Q: The target is Competence protein A from Luteitalea, possibly a single domain of it, and the binder is a 91-residue minibinder.

Target: MSVFTLTPRQFDIVTRVAKGYTDQQIADQLGISPRTVSNSLARIYDRIGTSGRVNLAVLHATGKLLLRPEV

Starting design: NIEKKLKKLLESFNLSKEDFEEVLSKAENGEPISPYVYVFLAARLLYGAIRKKKSLKKAKKLAKKYKKLVEPAPENPEVEEMKKFLDEIIR

Modelled complex:
């Protein structure tokens, strides 16, 4: 199974998805629109080939989703 | 039909037997788990028992045990819907 590196924005969103937050709750916490959250998740889902939040949460729990290293 | 509903739910997750074994190991070690991880574990245990034509008693006992490991979680209708379905089975 591949390991995926995420941008800081993607990582912030994914960690909150894994904890059970909704798109609206994540948007409120990060100071962004819920549409931005949903669009970011759609891109993550496409890249990973996941079928949703349960898959994403399991990948997070098993260490497959990492924050992109800084230069 | 409970078996069919569990099968459809598990197929929607697109997760492997290896993924299940890995998160099961974490739960057996007493590690805190998210509500989504719990839903996956519970559904897999129950479906496995049904497929093997075994009593659900052991699968229900394990699901109840792992439910206690679930981290505090925000209000989320999607999570609550899945938990309600599973709770009706494990009750």
């Amino acid at each position: 199974m591949s390991v995926f590196t995420l941008t800081p924005r993607q990582f912030d969103i994914v960690t909150r998805v894994a904890k059970g937050y909704t798109d609206q709750q994540i948007a409120d916490q990060l100071g962004i629109s819920p549409r931005t959250v949903s669009n970011s998740l759609a891109r993550i889902y496409d890249r990973i080939g996941t079928s949703g939040r349960v898959n994403l949460a399991v990948l997070h729990a098993t260490g497959k989703l990492l924050l992109r290293p800084e230069v | 039909n409970i078996e069919k509903k569990l099968k459809k739910l598990l197929e929607s997750f697109n997760l492997s037997k290896e993924d299940f074994e890995e998160v099961l190991s974490k739960a057996e070690n007493g590690e805190p788990i998210s509500p989504y991880v719990y839903v996956f574990l519970a559904a897999r245990l129950l479906y496995g028992a049904i497929r093997k034509k075994k009593s659900l008693k052991k699968a229900k006992k394990l699901a109840k045990k792992y439910k206690k490991l679930v981290e505090p979680a925000p209000e989320n209708p999607e999570v609550e819907e899945m938990k309600k379905f599973l709770d009706e089975i494990i009750r």

How does the binder sit?

A: All structures and outcomes here are computational predictions, with no assay behind them. Binder residues F13, L15, Y36, V37 and F40 lie along the target helix carrying V54, N55, A57 and V58. The binder's loop from P74 to N76 meets target G20, Y21, T22 and Q25, while binder E22 forms a salt bridge with target K64.

Q: Tell me whether D19E leaves predicted binding better or worse.

A: Neither; it looks about equal. In binder helix 2, aspartate only grazes target V58, while the longer glutamate rests against V58 and L59. The added contact brings no evident gain, so D19 stays.

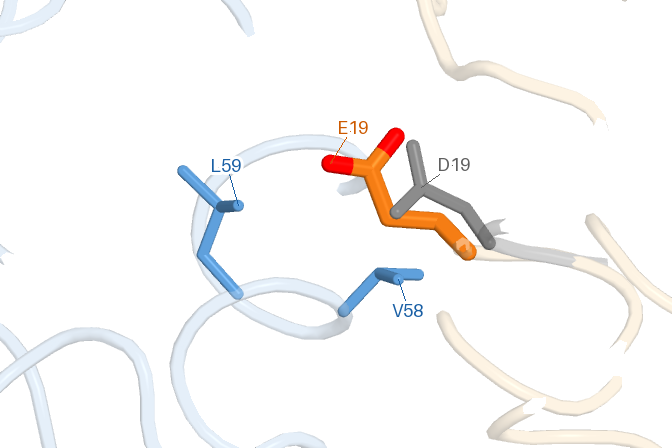
D19E beside target V58 and L59, with the old side chain gray, the new one orange and target residues blue. The close-ups each come from a single predicted structure, whose polar contacts are dashed; the text follows the consensus of the predictions, so the two can differ.

Q: Does P35L make this a better binder?

A: No, it is predicted to be no different. Proline, at the start of binder helix 3, brushes target K19, and leucine finds no lasting contact. With little to lose or gain, P35 remains.

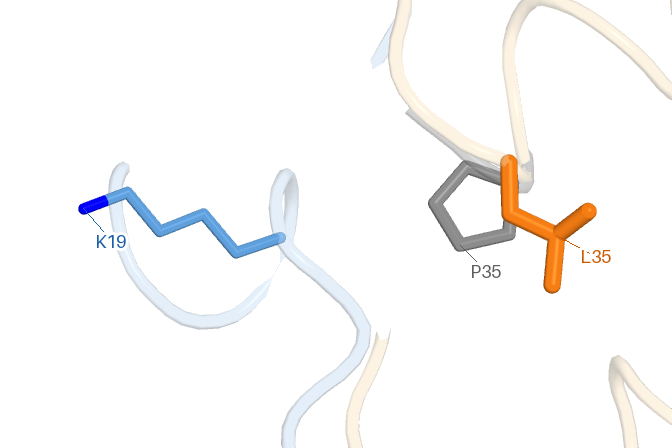
P35L with target K19.

Q: Would the E78R variant bind better or worse than the running best?

A: About the same, by prediction. Glutamate in binder helix 5 hardly reaches target R53. Arginine lies against it but brings two positive charges together, so contact and repulsion may cancel. E78 is kept.

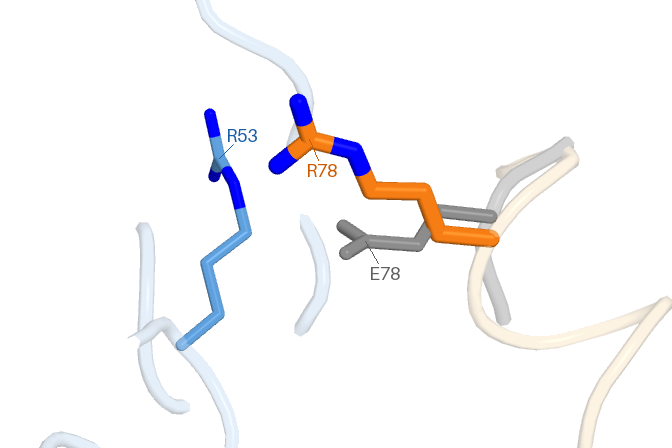
E78R with target R53.

Q: I'm thinking about F13Y. Worth it?

A: Not for binding; no change is expected. Either ring, in binder helix 1, leans on target V54, and the backbone hydrogen bond to target N55 persists. The added hydroxyl gains no partner on the target, and F13 stays.

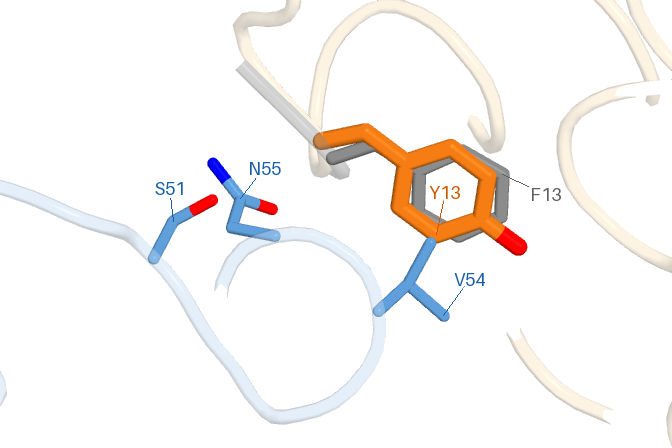
F13Y with target S51, V54 and N55.

Q: Does E22D improve complementarity at the interface?

A: No, predicted binding is essentially unchanged. Glutamate in binder helix 2 lies against target T62 and pairs with target K64, whereas the shorter aspartate scarcely reaches either. That suggests the salt bridge contributes little. E22 remains.

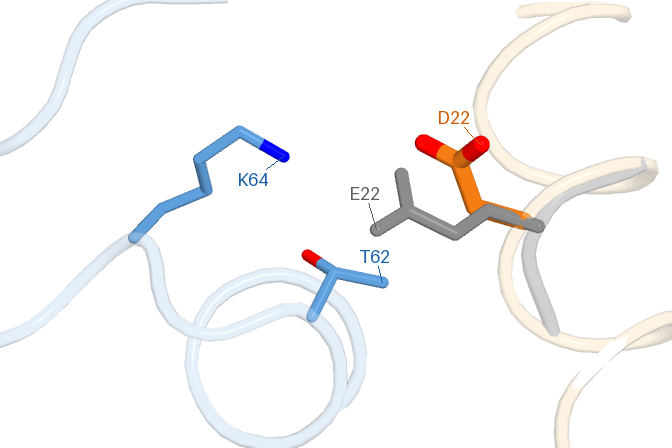
E22D with target T62 and K64.

Q: With E75T, does the binder become less sticky toward the target?

A: No, it is modelled as about equally sticky. This loop residue hydrogen-bonds to target Q25 through its backbone, which threonine does just as well. Binder P74 also gains contact with Q25, to no clear benefit. E75 stays.

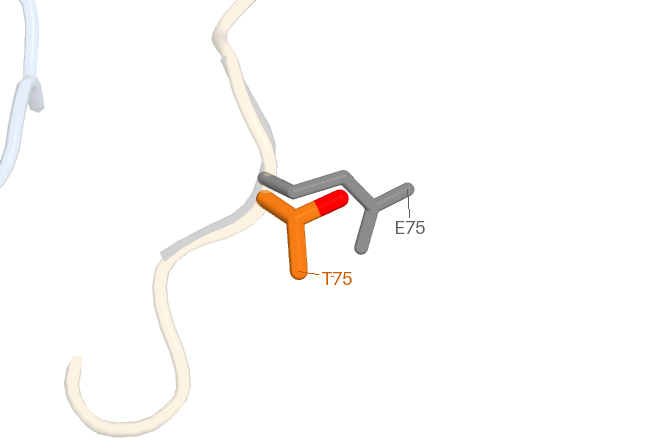
E75T, with no target residue close enough to be drawn.

Q: Tell me whether L15V leaves binding better or worse than the running best.

A: Better, according to the prediction. In the loop after binder helix 1, both leucine and valine nestle against target N55 and V58. With valine, binder D19 also settles against V58, and binder F40 against target V54. The smaller side chain may let its neighbors sit closer. L15V joins the running best.

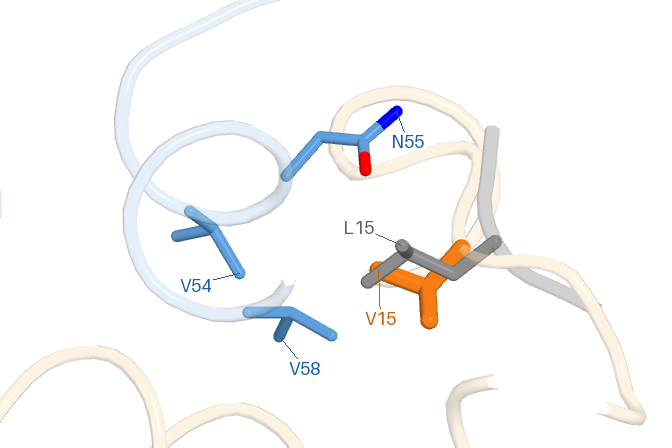
L15V with target V54, N55 and V58.

Q: Does S34G make this a better binder?

A: Yes, the predicted gain is large. Serine, in the loop just before binder helix 3, hydrogen-bonds to the backbone of target A18. Glycine gives up that bond and only skims A18, and binder F40 loses its contact with target V54. Those losses don't explain the gain, but removing the side chain may ease crowding or allow a more favorable backbone turn. S34G is carried forward alongside L15V.

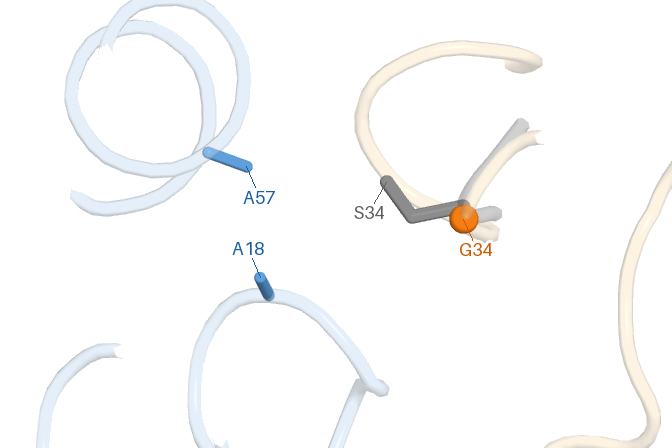
S34G with target A18 and A57.

Q: Would the V37E variant bind better or worse than the running best?

A: Worse, in the prediction. Valine in binder helix 3 makes a hydrophobic contact with target V58, while glutamate touches target A61 instead. Trading that contact for a charge beside a nonpolar surface is the likely cost. V37 stays.

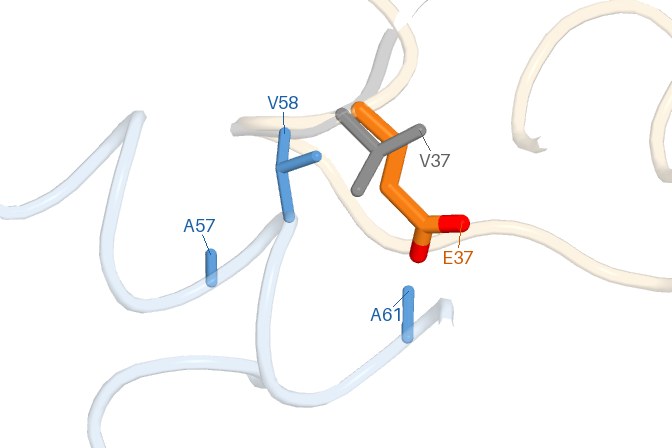
V37E with target A57, V58 and A61.

Q: What about P74M? Is it worth making?

A: Probably not; binding is predicted to fall. This loop proline sits against target G20 and Y21. Methionine keeps Y21 but exchanges G20 for Q25, while binder P35 picks up contact with G20. Proline's rigid ring may both fit the surface and hold the loop in shape, so it is retained.

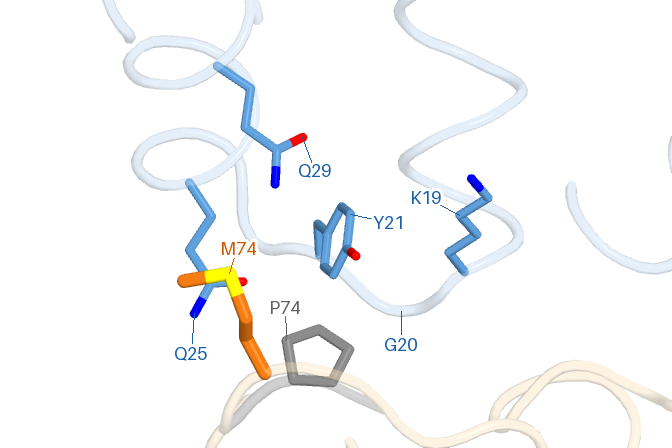
P74M with target K19, G20, Y21, Q25 and Q29.

Q: Does K65Y improve the fit to the target?

A: No, computed binding is about the same. Neither lysine nor tyrosine at this spot in binder helix 4 keeps in contact with the target, so the substitution has little to act on. K65 remains.

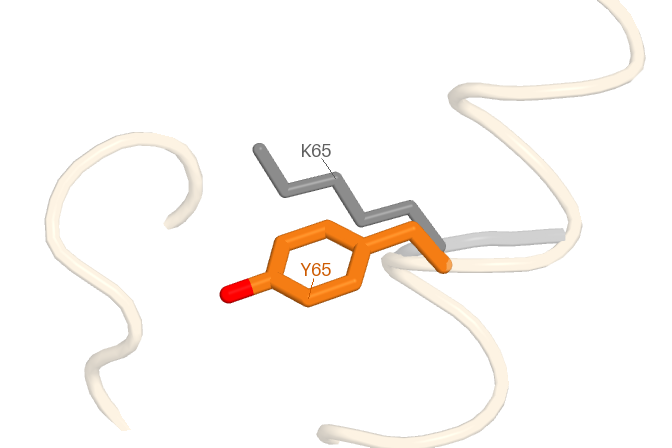
K65Y, with no target residue near enough to be drawn.

Q: With Y36V, does the binder become less sticky?

A: Yes, it is predicted to be far less sticky. In the running best, this helix 3 tyrosine lies against target G20, R53, V54 and A57 and hydrogen-bonds to R53. Valine keeps V54 and A57 and adds A18, but loses G20 and R53. Binder F40 regains target V54 without making up the loss. The site seems to need tyrosine's reach, though this variant cannot separate the ring's contribution from the hydrogen bond's. Y36 stays.

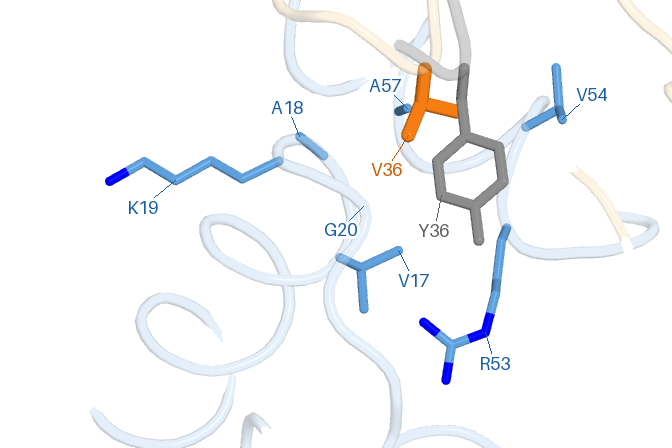
Y36V with target V17, A18, K19, G20, R53, V54 and A57.

Q: Tell me whether G34I leaves binding better or worse than the running best.

A: Far worse, by prediction. Where the loop glycine just skims target A18, isoleucine presses against A18 and A57, so more contact is no help. Since glycine also outperforms serine, the position probably has little room for a side chain, or needs glycine's backbone freedom. G34 is kept.

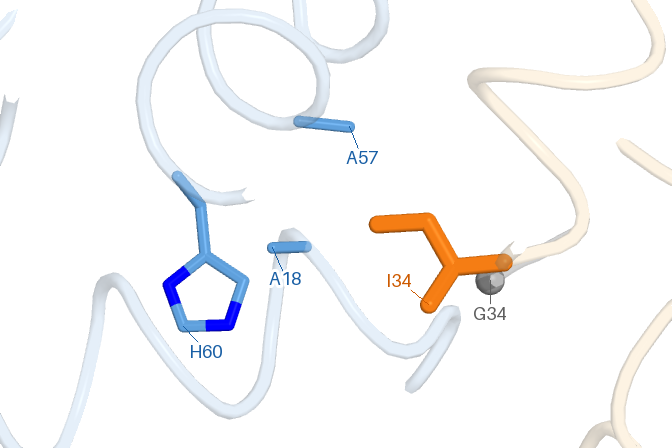
G34I with target A18, A57 and H60.

Q: Does E22K make this a better binder?

A: No, it is expected to be no different. Lysine preserves helix 2's contact with target T62 but replaces the salt bridge with a like charge near target K64. Shortening and charge reversal are both tolerated, so this pairing appears dispensable, perhaps because water screens it. E22 stays.

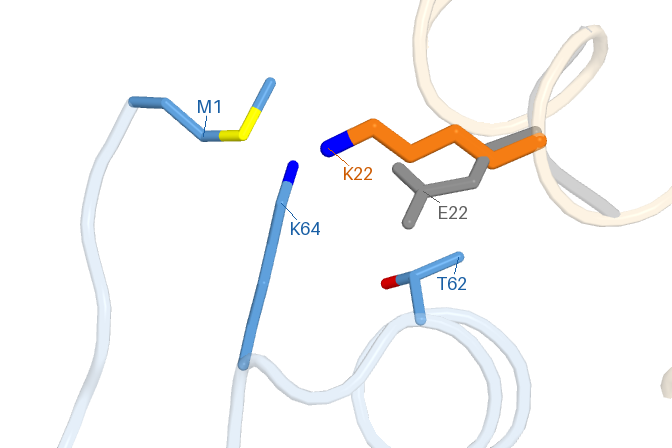
E22K with target M1, T62 and K64.

Q: Would the V15F variant bind better or worse than the running best?

A: Much worse, as modelled. Phenylalanine keeps this loop position's contacts with target N55 and V58 and adds V54, while binder F40 gains V58. However, binder D19 loses both its contact with V58 and a salt bridge it makes with target K64 in the running best. Valine fares best, leucine next and phenylalanine worst, suggesting that bulk here pushes neighbors out of place. V15 remains.

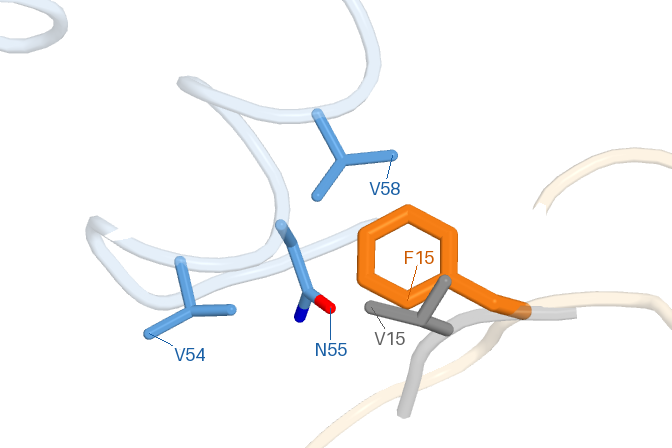
V15F with target V54, N55 and V58.

Q: I'm considering E18D. Worth it?

A: Not for binding; no real change is predicted. Glutamate in binder helix 2 has only a glancing contact with target M1, and aspartate has no steady one. Binder F40 gains contact with target V54 without evident benefit. E18 stays.

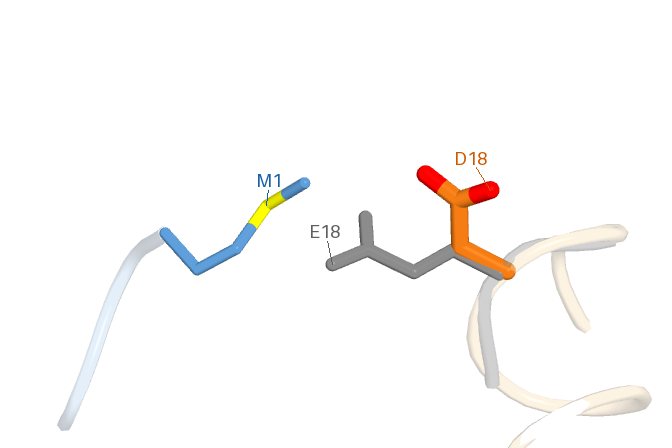
E18D with target M1.

Q: Which design comes out best overall?

A: The starting design with L15V and S34G. It is predicted to bind far better than the start, and its interface is modelled with confidence.

Final design: NIEKKLKKLLESFNVSKEDFEEVLSKAENGEPIGPYVYVFLAARLLYGAIRKKKSLKKAKKLAKKYKKLVEPAPENPEVEEMKKFLDEIIR

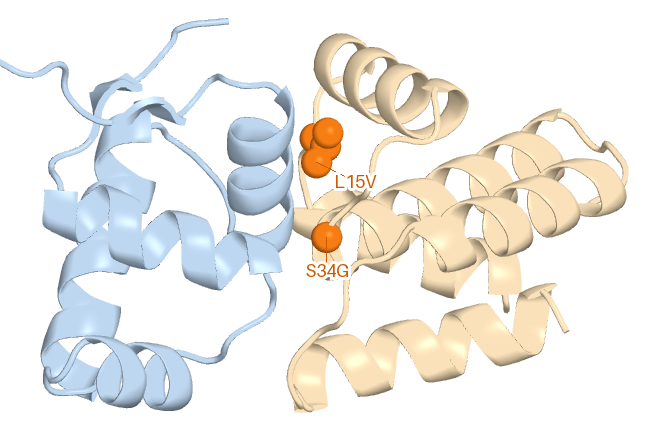
The whole final complex, with the target pale blue, the binder pale orange and the side chains that differ from the start as orange spheres.

Q: What does this target want from a binder?

A: The predictions favor a close, largely nonpolar fit along the target helix from R53 to V58. On the binder, that means tyrosine at 36 reaching target G20 and R53, a small hydrophobic residue such as valine at both 15 and 37 against target V58, and glycine at 34 near target A18. Proline at 74 is favored against target G20 and Y21. Either phenylalanine or tyrosine serves at 13, and backbone hydrogen bonds to target S51, N55 and Q25 round out the modelled interface.

The predictions argue against bulk at binder positions 15 and 34, a small replacement for Y36, a negative charge at 37 and methionine at 74. The substitutions tried at 18, 19, 22, 35, 65, 75 and 78 make little difference. Fit at the central positions appears to matter more than added contact or charge pairing around the edge.